Researcher: The target is profilin from Nonomuraea.

Target sequence: MDVLQHCVDYDVIGSGKFSSAAVIGLDGELLAASEGYAPSPQERHAIVDGFEDLSRVEAAGLKLCGQKFFFISFTGRSLYLKRGPDGAIVVKIKRSIIVAQYVAPIQAPEAGPILESIADELISAGY

Starting minibinder: RSVYELLLEGIREGMSKEEFAIFLEEQKEEYRRELKERGSDVSEEEIDEYFADLYEEFDYYYQ

Predicted complex (target, then binder):
Amino acid sequence: MDVLQHCVDYDVIGSGKFSSAAVIGLDGELLAASEGYAPSPQERHAIVDGFEDLSRVEAAGLKLCGQKFFFISFTGRSLYLKRGPDGAIVVKIKRSIIVAQYVAPIQAPEAGPILESIADELISAGY
Amino acid sequence: RSVYELLLEGIREGMSKEEFAIFLEEQKEEYRRELKERGSDVSEEEIDEYFADLYEEFDYYYQ
Repeated sequence: MDVLQHCVDYDVIGSGKFSSAAVIGLDGELLAASEGYAPSPQERHAIVDGFEDLSRVEAAGLKLCGQKFFFISFTGRSLYLKRGPDGAIVVKIKRSIIVAQYVAPIQAPEAGPILESIADELISAGY
Repeated sequence: RSVYELLLEGIREGMSKEEFAIFLEEQKEEYRRELKERGSDVSEEEIDEYFADLYEEFDYYYQ
């Protein structure tokens, strides 16, 4: 099991706070994903492009596996999005982007710090 | 401000879906003007779709 797939399965999903997660490359390649979770190529490219030009994410949100998530905020390296009671956090790190979804009753104040810590660990490991 | 904040306002004010639709139409025109002033190339169609999506979000989750 590679480092990114281990991270998705055991660090992100294993935290118990995220329902789905993926890591994508800066070229849009799907590098790792939790069971049954596969954002489309178009969705992955929109994520990558959003970090290059935030205005489209601000004006249109993002789709993840066919579902619209609304833009909430962008702070530092992280996009925060909502869909009804559920949400998503997208973190760009040095060589990749982490996408993670959470469902109620989990909310961003709890989920965010966990994903930020995982992102720091991946950076330290060279990702 | 983000477009999502309009949803929160509709919820806070206790709007009906009919009231929210009217509110969104008023806010959409102001939003188009703001984007144009910032030099954004987001099309009117994209803005219409996002506001329609926001209406659906309100109607489905909060009505």

Modeller: All structures and outcomes here are computed predictions, not measurements, and real binding may differ.

Researcher: What does Y31H do? The binder's Tyr31, in helix 2, only grazes the target's Glu58 and Ala59.

Modeller: The mutant ranks better and becomes the baseline. His31 just brushes Ala59. A smaller ring may fit this edge more easily, though the contacts offer little explanation.

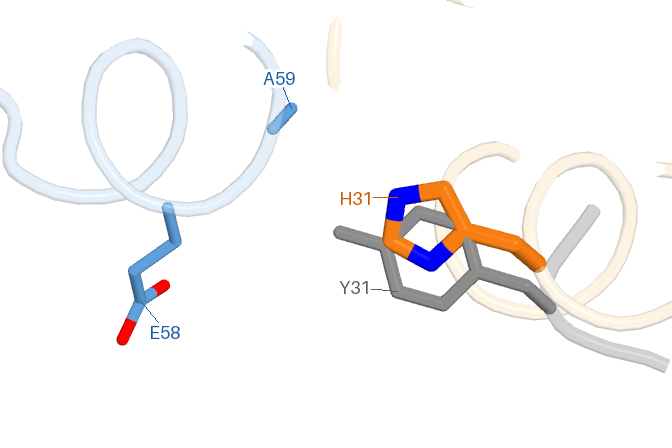
Y31H near target Glu58 and Ala59, with the old side chain gray, the new one orange and target residues blue. Each close-up shows one of several predicted models, with close polar atoms joined by dashes; a bond that most other predictions lack is treated as absent in the text.

Researcher: What about Y4L with H31R? Tyr4, in helix 1, rests against the target's Phe70, Ile72 and Lys82, while His31 skims Ala59.

Modeller: This ranks far worse, with no reliable placement on the target. Leucine may cover that patch less fully than an aromatic ring, but Arg31 could also be responsible.

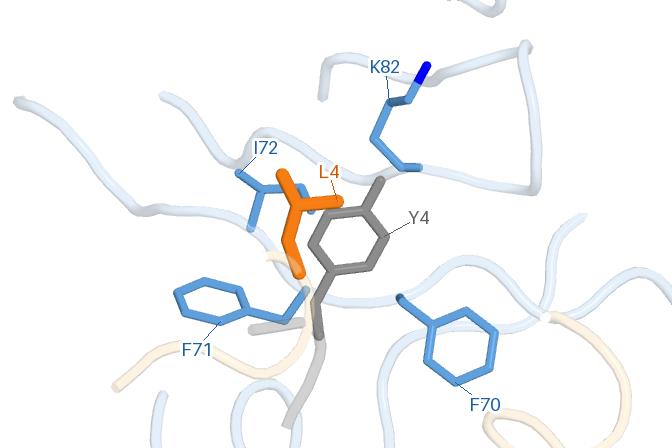
Y4L laid onto the earlier pose, near target Phe70, Ile72 and Lys82.

Researcher: And Y4A with Y61V? Besides Tyr4, that changes Tyr61 in helix 3, which hydrogen-bonds to the target's Arg83 and lies against Gly84 and Pro85.

Modeller: It underperforms badly in silico, and its docking is uncertain. Two broad contact surfaces shrink at once, so their costs cannot be separated.

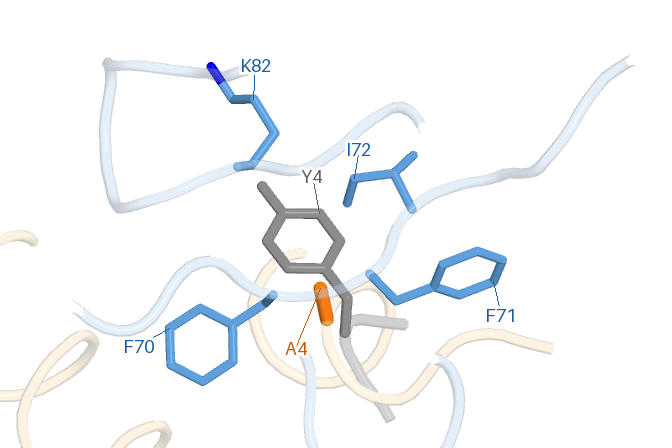
Y4A near target Phe70, Ile72 and Lys82.

Researcher: How does R38L with V42F fare? Arg38, in helix 2, forms a salt bridge with the target's Glu58, and the loop residue Val42 nestles against Arg56 and Ala59.

Modeller: Far worse than the baseline, without a trustworthy pose. Leucine cannot make the salt bridge, and phenylalanine may be too bulky for valine's space.

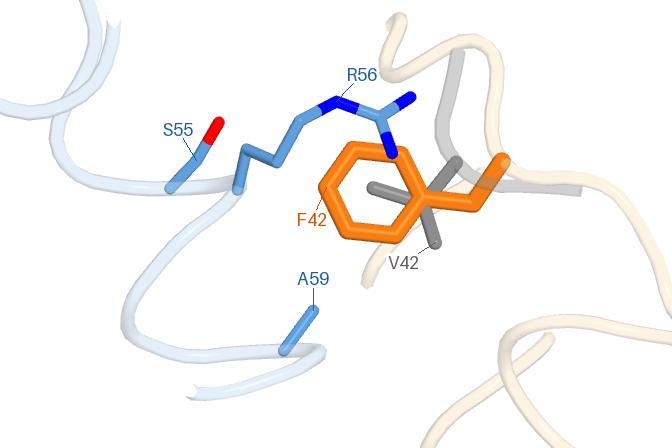
V42F near target Ser55, Arg56 and Ala59.

Researcher: Suppose Y4A comes with Y61N, replacing the rings that meet the target's Phe70 and Pro85, respectively?

Modeller: Again the mutant ranks far worse, and no dependable complex emerges. Asparagine can hydrogen-bond, but polarity at 61 apparently cannot rescue a binder missing both rings.

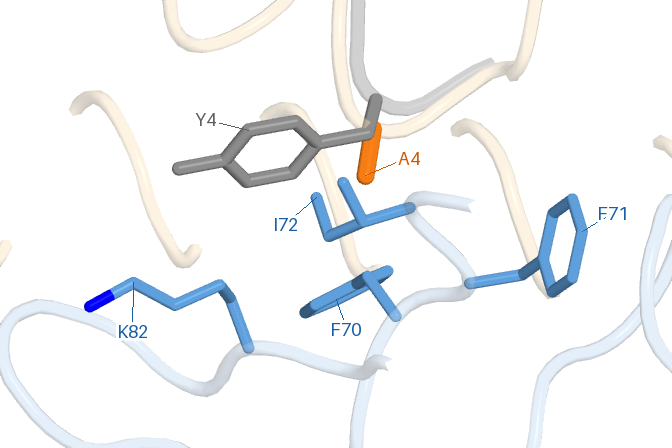
Y4A near target Phe70, Ile72 and Lys82.

Researcher: What of R38N with D41K? Arg38 pairs with the target's Glu58, and Asp41, in the loop, with its Arg56.

Modeller: That ranks worse. Asn38 has no lasting contact and Lys41 hardly reaches Arg56, although the binder's Ser2 gains a hydrogen bond to the target's Ile72 backbone. Losing both salt bridges while bringing positive charge near Arg56 is a plausible cause.

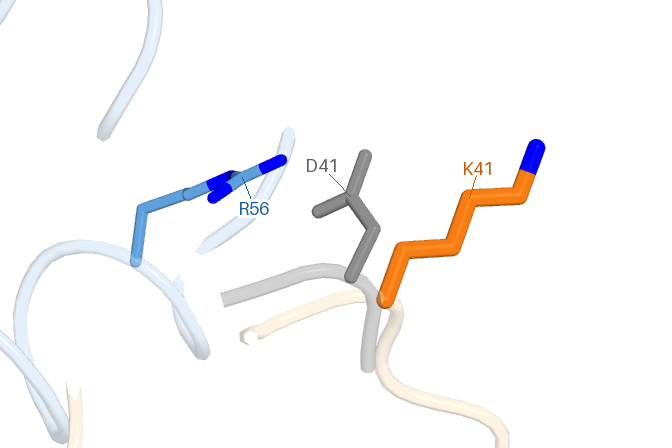
D41K near target Arg56.

Researcher: And V42F with L54E? Val42 touches the target's Arg56 and Ala59, while Leu54, in helix 3, leans on Phe70.

Modeller: It underperforms heavily, leaving the binder's placement unresolved. A carboxylate is a poor partner for Phe70's nonpolar ring, but crowding at 42 could matter too.

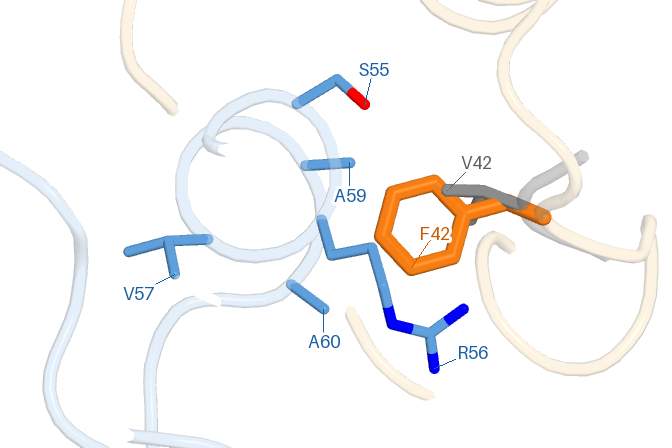
V42F near target Arg56, Ala59 and Ala60.

Researcher: What happens with S2I and D41S? Ser2, near the binder's N-terminus, grazes the target's Phe71, and Asp41 has its salt bridge to Arg56.

Modeller: The pair outperforms the baseline in silico and joins Y31H in the new one. Ile2 packs against Phe71 and Ile72, while Ser41 only brushes Arg56. Added hydrophobic contact may explain the gain, though neither substitution is tested alone. That salt bridge seems dispensable here.

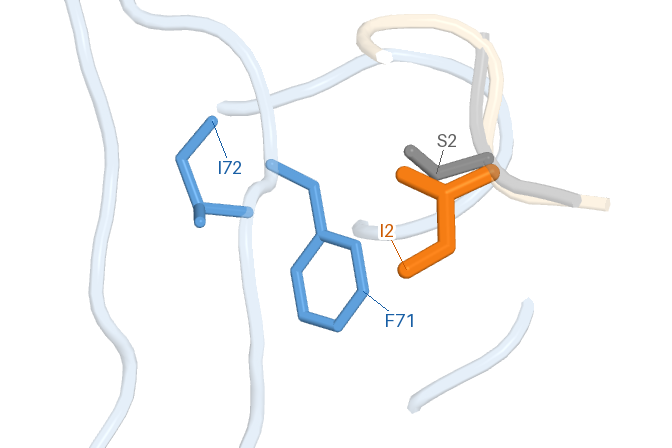
S2I near target Phe71 and Ile72.

Researcher: Does G10A matter? Gly10, in helix 1, has no stable target contact.

Modeller: The mutant ranks far worse. Ala10 is also away from the target, yet the binder's Tyr61 loses its contacts with Arg83, Gly84 and Pro85. Perhaps the added methyl disturbs packing between the binder's helices.

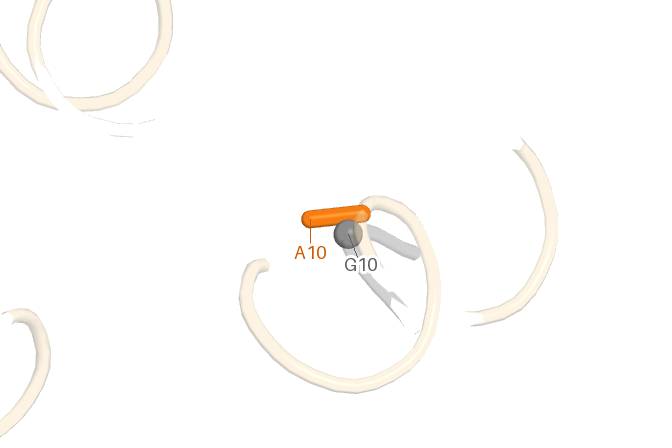
G10A, with no target residue close enough to draw.

Researcher: How about F23W with Q27E? Both sit in helix 2, clear of the target.

Modeller: Together they rank worse. Neither new side chain engages the target, so contacts don't explain it.

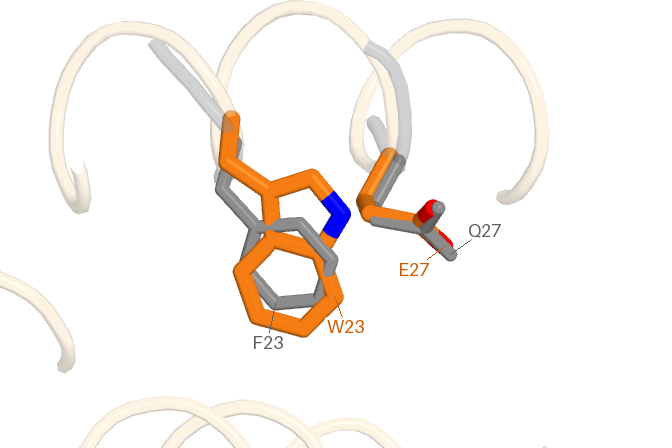
F23W and Q27E, with no target residue nearby.

Researcher: And Q27E alone, at that same noncontacting position?

Modeller: It ranks about the same, so the baseline stays. Glu27 makes no steady contact. That points to Trp23 in the previous mutant, possibly too large for its place in the fold.

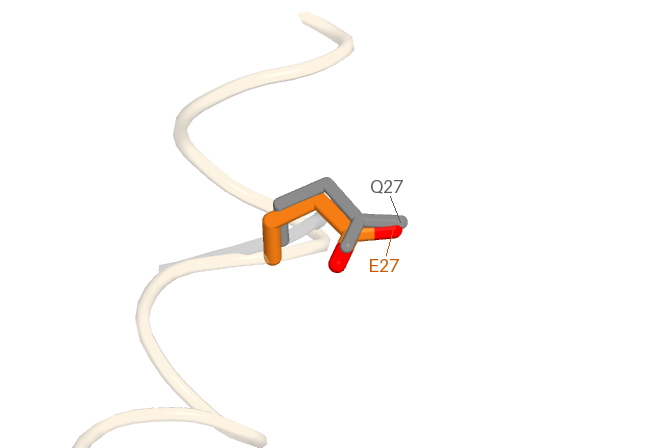
Q27E, with no target residue nearby.

Researcher: What does D53A do? Asp53, in helix 3, packs against the target's Lys68 and Phe70 and forms a salt bridge with Lys68.

Modeller: The ranking is essentially unchanged, and Asp53 is kept. Ala53 still touches both residues, and the binder's His31 settles against Ala59. Packing seems sufficient here without the charge.

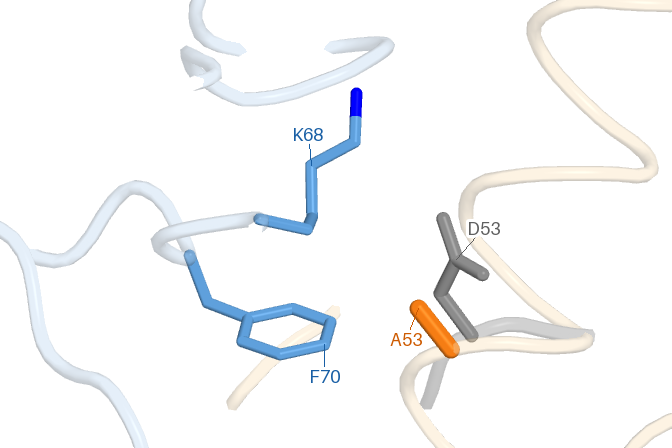
D53A near target Lys68 and Phe70.

Researcher: And Y62R? Tyr62, at the end of helix 3, only skims the target's Gly84 and Pro85.

Modeller: It underperforms by a wide margin. Arg62 makes no lasting contact, the binder's Glu57 and Tyr61 lose their contacts with Arg83, and Tyr61 leaves Pro85. The ring may support this helix end, or the new charge may be unwelcome near Arg83.

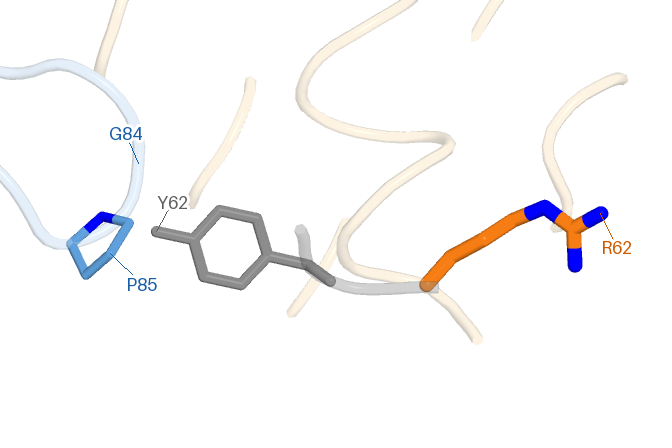
Y62R near target Gly84 and Pro85.

Researcher: What about I11V, in helix 1? Ile11 has no regular contact with the target.

Modeller: It ranks level with the baseline and isn't adopted. Val11 stays clear of the target too, and the fold presumably tolerates a slightly smaller branched side chain.

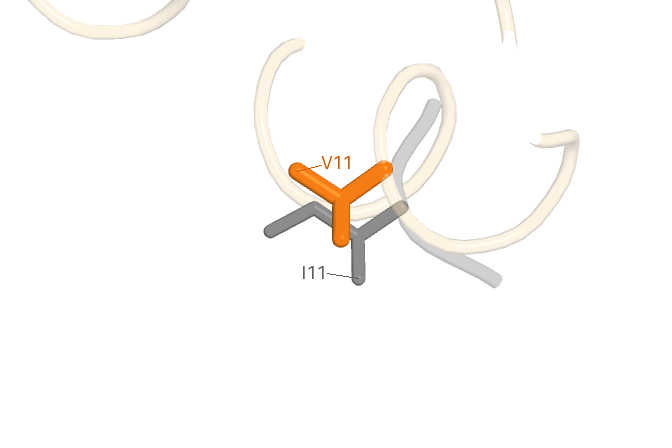
I11V, with no target residue nearby.

Researcher: How does Y50M fare? Tyr50, in helix 3, touches the target's Ala59, Ala60, Gly61, Lys68 and Phe70, and hydrogen-bonds to the Phe71 backbone.

Modeller: It ranks far worse. Met50 keeps Ala59, Ala60 and Phe70 but loses the rest. Methionine has neither the flat ring nor the hydroxyl, so hydrophobicity alone appears insufficient.

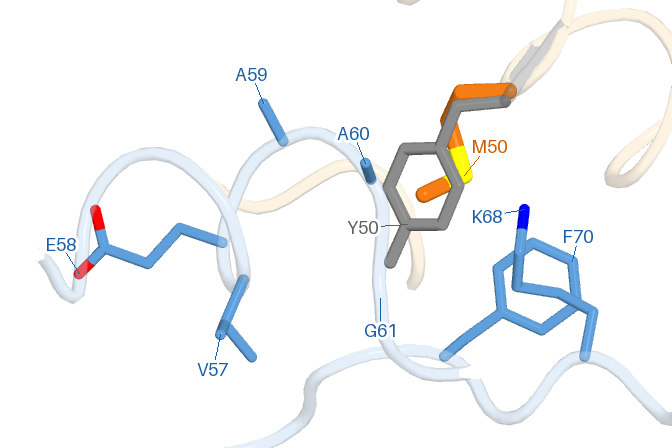
Y50M near target Ala59, Ala60, Gly61, Lys68 and Phe70.

Researcher: And K17Y with D53A? Lys17, in helix 2, is off the interface, while Asp53 meets the target's Lys68 and Phe70.

Modeller: The combination underperforms sharply. Tyr17 doesn't engage the target, and Ala53 keeps its packing without the salt bridge. The binder's His31 gains packing and a backbone hydrogen bond at Ala59, but Glu57 and Tyr61 disengage from Arg83, and Tyr61 from Pro85. Since D53A alone is neutral, K17Y is the likelier cause, acting indirectly.

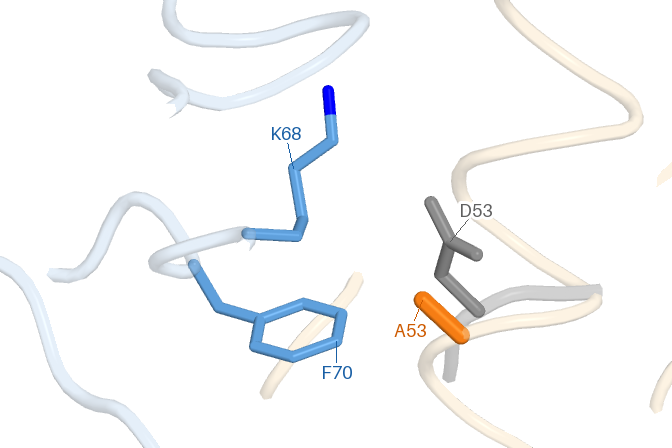
D53A near target Lys68 and Phe70.

Researcher: What of E57Y? Glu57, in helix 3, lies against the target's Phe70 and Arg83 and hydrogen-bonds to the Gly84 backbone.

Modeller: That mutant ranks far worse. Tyr57 retains only Arg83, and the binder's Tyr61 loses its Arg83 hydrogen bond and Gly84 packing. The ring probably cannot reproduce glutamate's hydrogen bond and may displace its neighbour.

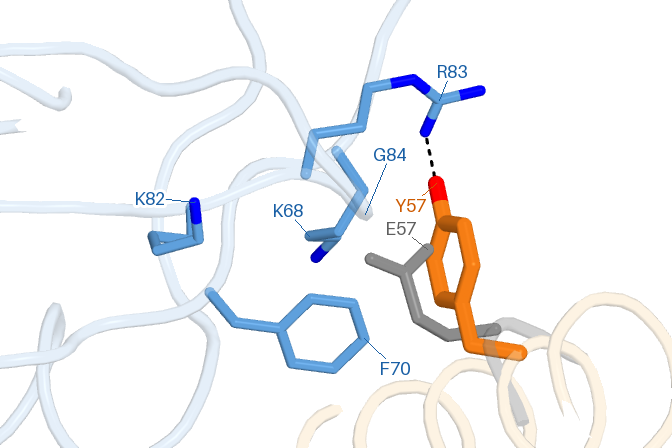
E57Y near target Phe70, Arg83 and Gly84.

Researcher: And G14R with R32K? Gly14 is in a loop and Arg32 in helix 2, neither steadily touching the target.

Modeller: They rank far worse. Neither replacement engages the target, but contacts shift elsewhere. The binder's Glu5 reaches Ile72, and His31 packs against Glu58 and hydrogen-bonds to its backbone. Meanwhile Ile2 loses Phe71, Tyr50 loses Gly61, and Asp53 stops packing against Lys68. The loop may need glycine's flexibility, though neither substitution is isolated.

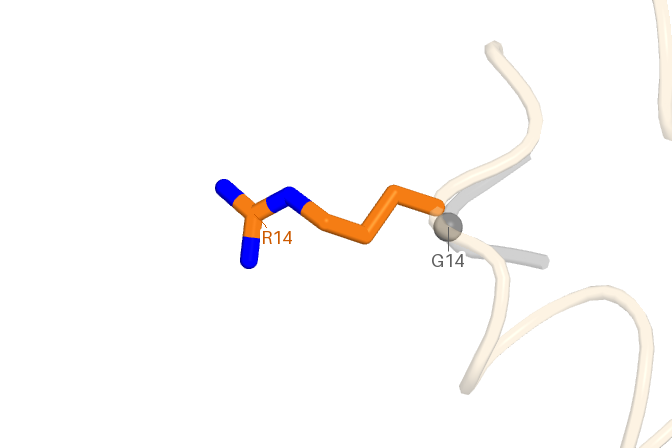
G14R, with the old binder laid onto the new pose and no target residue nearby.

Researcher: Which design comes out best overall?

Modeller: The one carrying S2I, Y31H and D41S. It ranks far better than the start, with a confidently predicted interface.

Final sequence: RIVYELLLEGIREGMSKEEFAIFLEEQKEEHRRELKERGSSVSEEEIDEYFADLYEEFDYYYQ

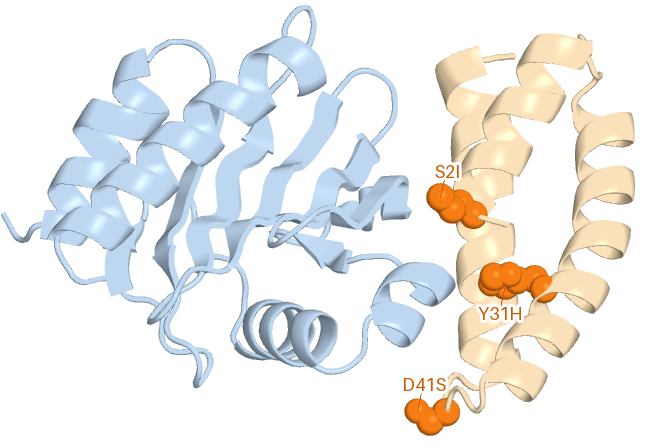
The final complex, with the target pale blue, the binder pale orange and side chains differing from the start as orange spheres.

Researcher: So what does this target want from a binder?

Modeller: The predictions favor nonpolar cover over the target's Phe70, Phe71 and Ile72, supplied by the binder's Ile2, Tyr4 and Leu54. They favor tyrosine at 50 for its ring and backbone hydrogen bond, and Glu57 and Tyr61 against the target's Arg83 to Pro85 stretch. At the target's helix, the best design uses compact Val42, with Arg38 and Glu46 pairing with Glu58 and Arg56, and His31 at the edge. The evidence for positions 2, 4, 38, 42, 54 and 61 comes from paired substitutions, and Glu46 is untested.

The salt bridges from binder positions 41 and 53 look optional. The predictions argue against removing interface tyrosines or Tyr62, putting a ring at 57, and probably adding bulk at 42 or charge at 54. They also favor leaving Gly10, and probably Gly14, Lys17 and Phe23, alone, since residues away from the target may shape the surface that meets it.